Target, a DUF4178 domain-containing protein from Pseudomonadota: MQTEILDYDDFIKIYYRNADDVTCRILVLDKDNNIIQDELSEYNSDGKHIADVVFAPDHLTIIGMRQYTENGFEDYRKVNDKLILTQSQKTEWIEVDKKAKTSFYDTNGDLVYYDIFEKDDDCGMVIMGSFDKNDIQFFWDNSPNEVKLLQSYSDY

Starting design, a 64-residue minibinder: MKRYLVFHITPVVFDGKHYIAVKGKPLDDDDDGNVSLLYPLDDEFPFRLIKNSDGEYILEEIEE

Predicted starting complex, target first:
């Protein structure tokens, strides 16, 4: 169980899985089969997913990184030989074992939006709504401009 | 086969578990409603993601 291929209109992703069926590498190819991105997943000694490192096609130059914590992540992009925070996420219980809040922060550490979700005994985790920094609910077919800007930082 | 127009996809990490959150709209229903899916990344992700020529992302259920 070493390889899975996902075919997109503009590119192809090839997922490589290790012997434990865990994704360890992702190659992104254009439609002419040129490598345009190489992503390596890192795990700690306990087998927990702790980082993704995005390489340029040379497999040496880091262009981006996501670092995972127990309850979130931090995204970085390389700009002028420095890794610059582009977004971060933090999840916390607001009602233990029942209701949680996932907050998304911009490059300055300022809240942009958050999701509220609930644990449902039958359905697992269900997202109840998305809210801007002023606690005003929005819908994703018409998201605020600052939310759209945060999404754009996920494109490499 | 279920298909969704995707407005946003992001990982969610909570209590050491990884999820994928999908914000979208069903394409095969009469309903105009938005959907929000929170899918655990345990063993299988039963969808494929397509970016069409208009730049839209479509999530399709893998039937096999």
């Amino acid at each position: 169980m070493q390889t899975e291929i996902l075919d997109y209109d503009d590119f192809i992703k090839i997922y490589y899985r290790n012997a434990d069926d865990v994704t360890c590498r992702i190659l992104v190819l254009d439609k002419d089969n040129n490598i345009i991105q190489d992503e390596l997943s890192e795990y700690n000694s306990d087998g927990k997913h702790i980082a993704d490192v995005v390489f340029a096609p040379d497999h040496l130059t880091i262009i981006g990184m996501r670092q995972y914590t127990e309850n979130g992540f931090e995204d970085y992009r390389k700009v002028n030989d420095k890794l610059i925070l582009t977004q971060s996420q933090k999840t916390e219980w607001i009602e233990v074992d029942k209701k949680a809040k996932t907050s998304f922060y911009d490059t300055n550490g300022d809240l942009v939006y958050y999701d509220i979700f609930e644990k449902d005994d039958d359905c697992g985790m269900v997202i109840m709504g998305s809210f801007d920094k002023n606690d005003i609910q929005f819908f994703w077919d018409n998201s605020p401009n600052e939310v759209k800007l945060l999404q754009s930082y996920s494109d490499y | 086969m279920k298909r969704y127009l995707v407005f946003h996809i992001t990982p969610v990490v909570f209590d050491g578990k990884h999820y994928i959150a999908v914000k979208g709209k069903p394409l095969d229903d009469d309903d105009d409603g938005n959907v929000s899916l929170l899918y655990p990344l345990d063993d299988e992700f039963p969808f494929r993601l397509i970016k069409n020529s208009d730049g839209e992302y479509i999530l399709e259920e893998i039937e096999e």

The site lay mostly across the target's β-strands and adjoining loops. The binder's first strand ran past target Y68, Q89 and W93, and the backbone of its residues 13 to 16 hydrogen-bonded to the target's E70–G72 turn. On neighbouring strands, binder K23 formed a salt bridge with target D115, while binder L38 rested against target F117, M125 and I127. All structures and binding effects described here were computed, not measured.

## Trial 1

With F14N+G16H+Y19V, predicted affinity fell sharply below that of the starting design, the first baseline. The complex could not be modelled with confidence, so the new contacts were unknown. Binder F14 had lain among target T91, W93 and A100, and binder G16 had bonded to target E70. Losing the aromatic ring or crowding the glycine turn could each have been costly.

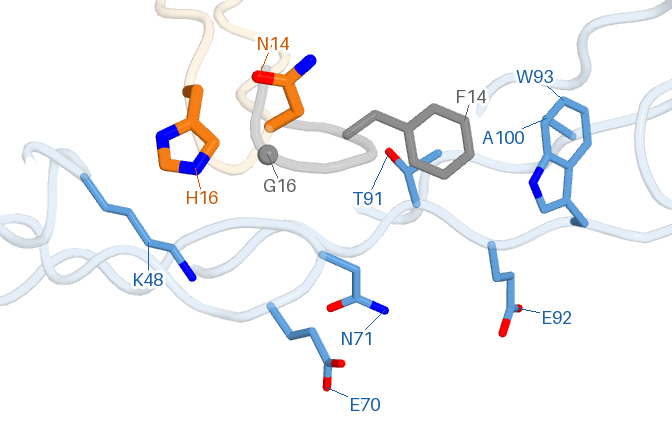
F14N and G16H near target E70, N71 and W93, with old side chains gray, new ones orange and target residues blue. The close-ups each come from a single predicted structure, whose polar contacts are dashed; the discussion ignores those that don't recur across predictions.

## Trial 2

P11Q+S36G improved predicted binding and became the baseline. Proline had touched target R66 and F73, whereas glutamine lay against target Y68 and hydrogen-bonded to it. Binder G36 exchanged serine's contact with target I127 for a backbone hydrogen bond to that residue, perhaps because glycine allowed a closer approach. Either substitution could have supplied the gain.

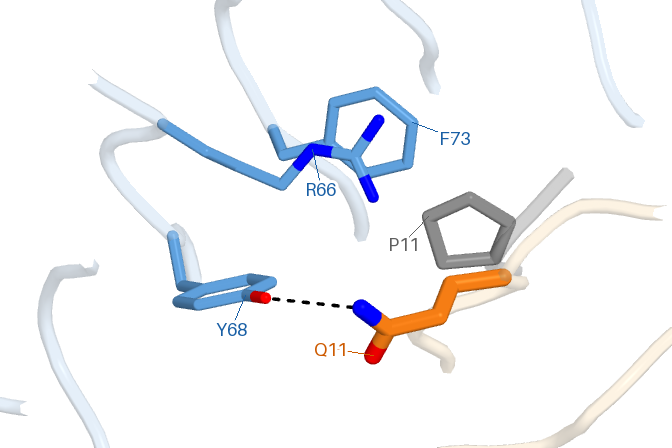
P11Q beside target R66, Y68 and F73.

## Trial 3

F45L+K51R left predicted binding essentially unchanged and was not kept. Binder position 45 made no lasting contact before or after. Arginine at 51 still touched target D10 but lacked lysine's salt bridge, suggesting that this ion pair contributed little.

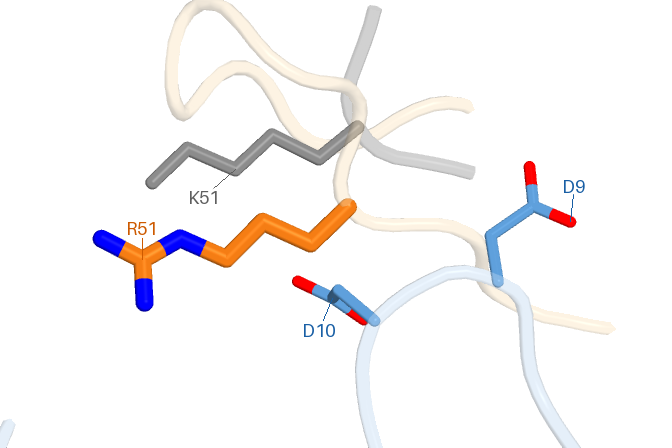
K51R near target D9 and D10.

## Trial 4

The K23I+Y57W variant scored below the baseline. Isoleucine preserved binder K23's contacts with target I127 and W140 but could not pair with target D115. Binder W57 newly reached target Y8 and F11, yet this added nonpolar contact apparently did not make up for the lost salt bridge.

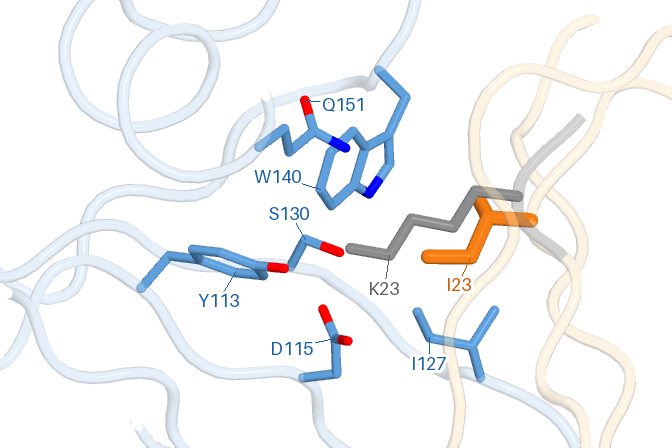
K23I among target D115, I127 and W140.

## Trial 5

Predicted affinity decreased steeply with K23E+L38Q. Binder E23 hydrogen-bonded to target S130 and W140, but replaced the partner of target D115 with a like charge. Binder Q38 kept target F117 and lost M125, and the backbone bond from binder G36 to target I127 disappeared. Charge reversal and a polar group on a hydrophobic patch probably compounded each other.

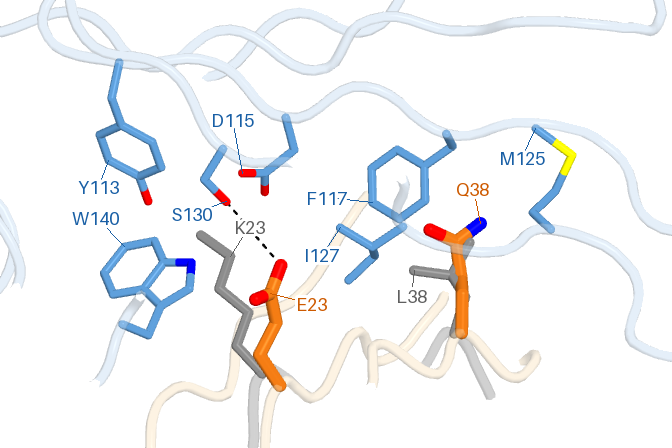
K23E and L38Q with target D115, F117, M125 and W140.

## Trial 6

I9W+L49N was expected to be a weaker binder than the baseline. Neither position held a persistent contact with the target in either form, so the interface offered no clear explanation. An effect on the binder's own fold was possible.

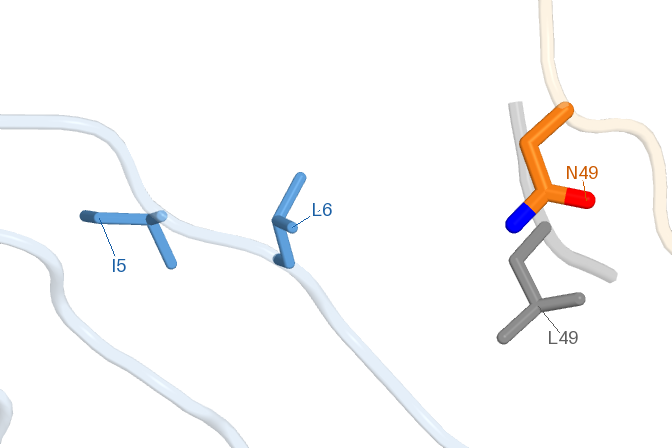
L49N near target I5 and L6.

## Trial 7

Predicted binding was reduced by V13P+D42W. Binder P13 still touched target Y68 and G72, but proline has no amide hydrogen to donate, and the backbone bond to G72 vanished. Binder residues 15 and 16 also lost their backbone bonds to target E70. This disruption probably outweighed the new contact between binder W42 and target V22.

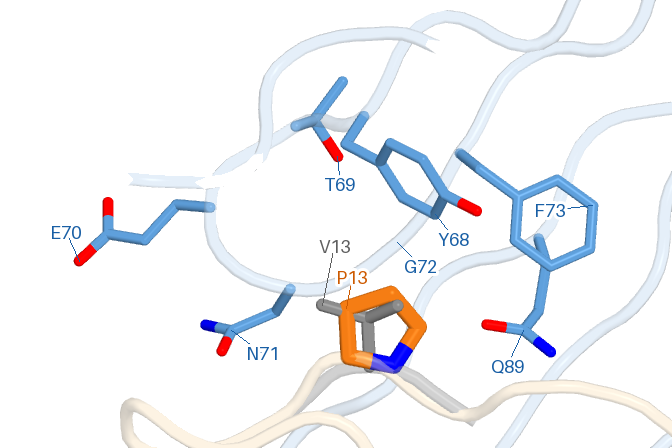
V13P beside target Y68, E70 and G72.

## Trial 8

Q11F+L38F lowered predicted affinity. Binder F11 retained the backbone bond to target Q89 but gave up glutamine's hydrogen bond and packing with target Y68. Binder F38 reached the same target residues as leucine, F117 and M125, so the larger rings found no new partners. Binder H8 also lost its hydrogen bond to target Q151.

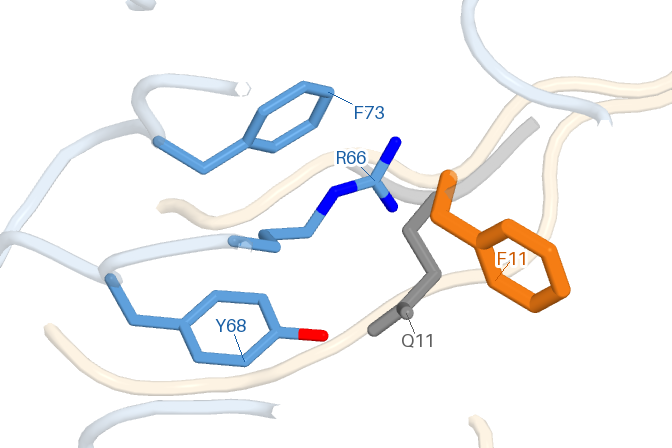
Q11F facing target R66, Y68 and F73.

## Trial 9

F7L+F14L+L38Y also scored below the baseline. Binder L7 preserved the contacts with target W140 and D141, but L14 reached only target T91 and W93, and Y38 lost target M125. The backbone bonds to target G72 and I127 disappeared too, leaving several plausible causes.

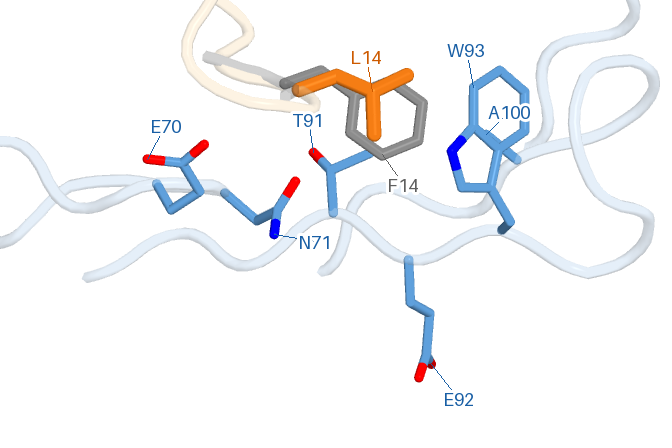
F14L near target T91, W93 and A100.

## Trial 10

With D15K+K23W+V35W, predicted affinity decreased. Binder K15 kept the backbone bonds to target E70 and N71, and W35 made no stable contact. Binder W23 spread across target D115, I127, G129 and W140, but offered no countercharge, and binder G36 lost its bond to target I127. Broader coverage seemed a poor replacement for these polar interactions.

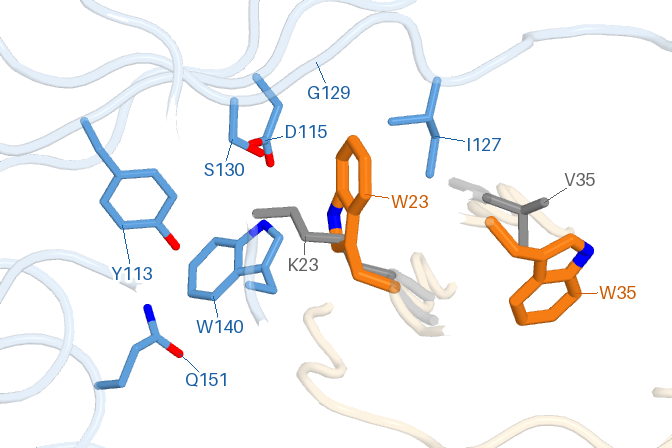
K23W and V35W with target D115, I127, G129 and W140.

## Trial 11

K23Y+L37E gave a weaker predicted binder. Tyrosine lay against target D115, I127 and W140, again without the salt bridge. Binder E37 only grazed target M125 and I127, nonpolar neighbours that offer a carboxylate little. Either change might have accounted for the decline.

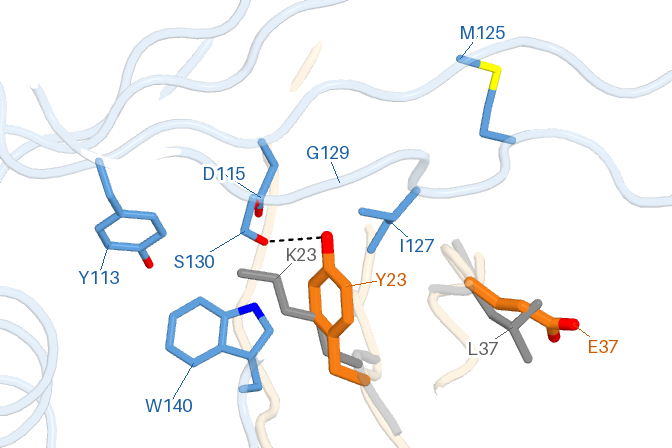
K23Y and L37E near target D115, M125, I127 and W140.

## Trial 12

F14V+Y57D scored about level with the baseline and was not adopted. Valine kept target T91 and W93 while losing N71, E92 and A100, and binder position 57 stayed off the interface. Binder V13 picked up target N71, and binder D15 bonded to target W93. The ring at 14 thus appeared dispensable here, and its loss alone was unlikely to explain trials 1 and 9.

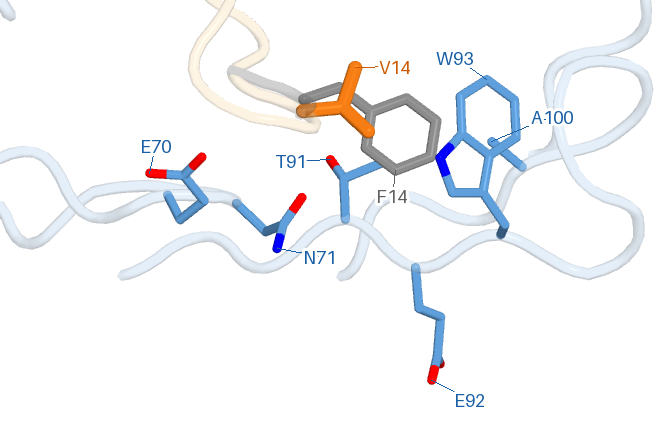
F14V beside target T91, W93 and A100.

## Trial 13

Predicted binding was much the same after Q11I+D15Y, so the baseline stood. Binder I11 lost the interactions with target Y68, while Y15 kept its backbone bonds and added contact with target W93. A gain may have offset a loss, or both may have been minor.

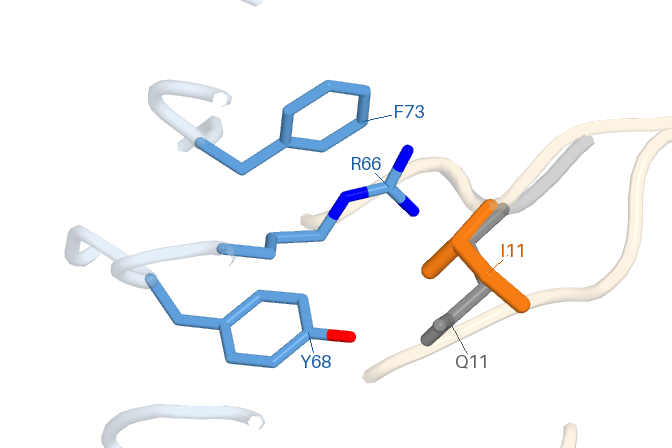
Q11I near target R66, Y68 and F73.

## Trial 14

Q11E+L49Y made no appreciable difference to predicted affinity and was set aside. Binder E11 preserved the interactions with target Y68 and formed a salt bridge with target R66, but also lay close to target D52. Attraction and repulsion may have cancelled. Binder position 49 remained out of contact.

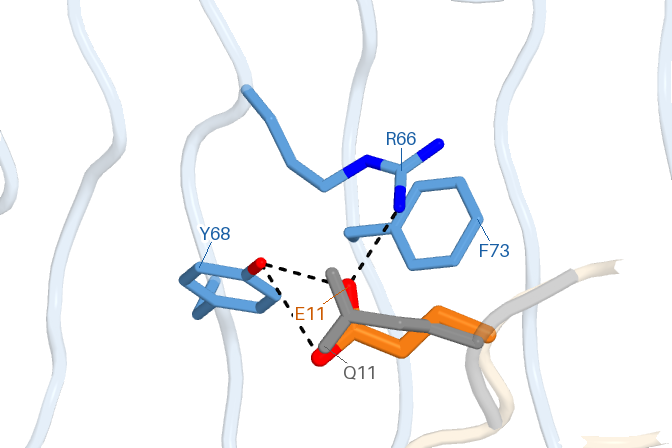
E11, from Q11E, beside target R66, Y68 and F73.

## Trial 15

Predicted affinity fell with V13T+K23T. Threonine at 13 maintained valine's contacts with target Y68 and G72 and added a backbone bond to target Q89. The short threonine at 23 retained target W140 but lost I127 and the D115 salt bridge, making it the likelier cause.

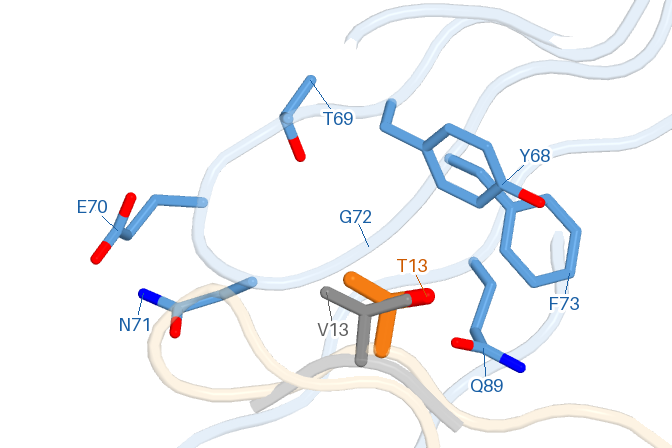
V13T next to target Y68, G72 and Q89.

## Trial 16

Predicted affinity rose with D15E+L37M, which became the baseline. Longer than aspartate by a methylene, binder E15 lay against target W93 and hydrogen-bonded to it while keeping the backbone bonds to target E70 and N71. Binder M37 contacted target V126, where leucine had merely brushed I127. Extra reach plausibly helped at either position.

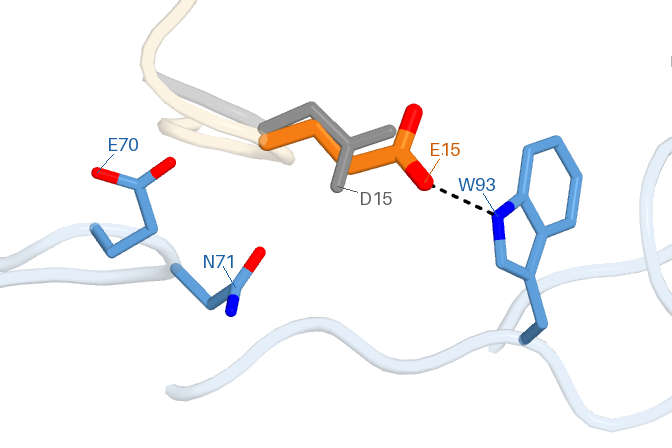
D15E with target E70, N71 and W93.

## Trial 17

V12I+N34Q left predicted binding about unchanged and was not retained. Binder I12 settled against target T102 and F117, which valine had only skimmed, and binder Q34 added hydrogen bonds to target D141 and the W140 backbone. Losses elsewhere, including binder T10 with target F104 and binder M37 with target V126, may have balanced these gains.

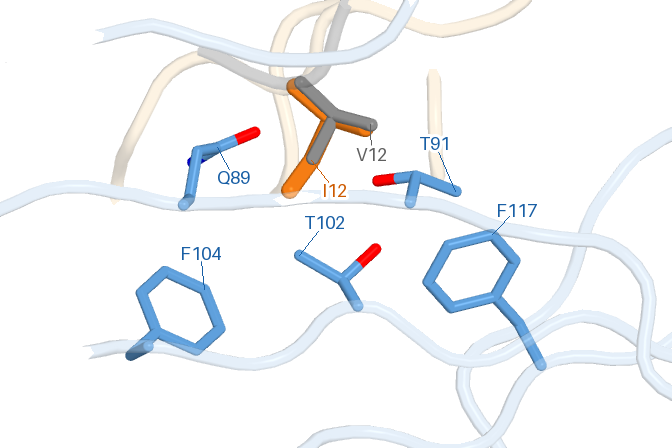
V12I among target T102, F104 and F117.

## Trial 18

The E15R+L38Y design scored below the baseline. Binder R15 kept its backbone bonds but lost the interactions with target W93, a possible cause. Binder Y38 retained leucine's contacts and added a hydrogen bond to target T102, although binder M37 lost target V126. As in trials 8 and 9, a ring at 38 accompanied a decline without being tested alone.

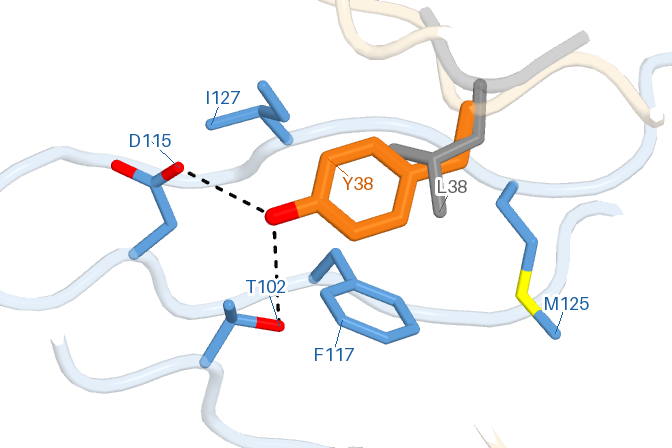
L38Y near target T102, F117, M125 and I127.

## Trial 19

V12I+N34Q+L41E increased predicted affinity and was carried forward. Binder I12 touched target T102, and Q34 again bonded to target W140 and D141. Binder Q11 gained a hydrogen bond to target R66. Only L41E distinguished this design from that of trial 17, so it appeared to tip the balance. Position 41 made no steady contact in either form, however, and the mechanism remained unclear.

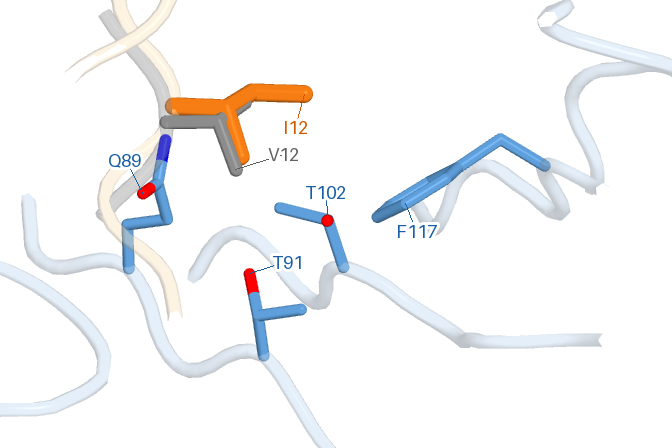
V12I beside target Q89, T91, T102 and F117.

## The final design and the target's preferences

The best design carried P11Q+V12I+D15E+N34Q+S36G+L37M+L41E. It was expected to be a much stronger binder than the starting design, and its interface was modelled with confidence.

Final sequence: MKRYLVFHITQIVFEGKHYIAVKGKPLDDDDDGQVGMLYPEDDEFPFRLIKNSDGEYILEEIEE

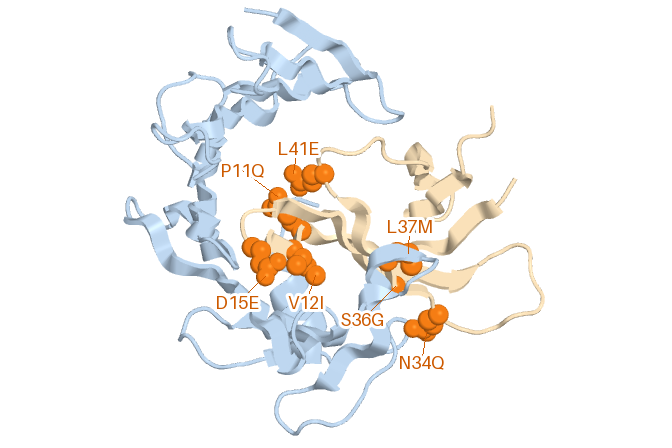
The final complex, with the target pale blue, the binder pale orange and the side chains that differ from the start as orange spheres.

Most substitutions came in groups, so preferences at single positions were inferences. The predictions favored backbone pairing with the target's E70–G72 turn, supported by binder V13 and G16, and with target I127 through binder G36. They also favored lysine at binder position 23, opposite target D115, and leucine at 38, against target F117, M125 and I127. Every design that replaced either residue scored lower.

Around these anchors, the predictions favored glutamine or glutamate at binder position 11 for target R66 and Y68, a nonpolar residue at 14 for target T91 and W93, and glutamate at 15 to reach W93. Binder F7, H8 and Q34 covered the target's W140, D141 and Q151 region, and the acidic E41 seemed to help indirectly. The predictions argued against proline at 13, a positive charge at 15, an acidic or neutral residue at 23, and a polar or aromatic residue at 38.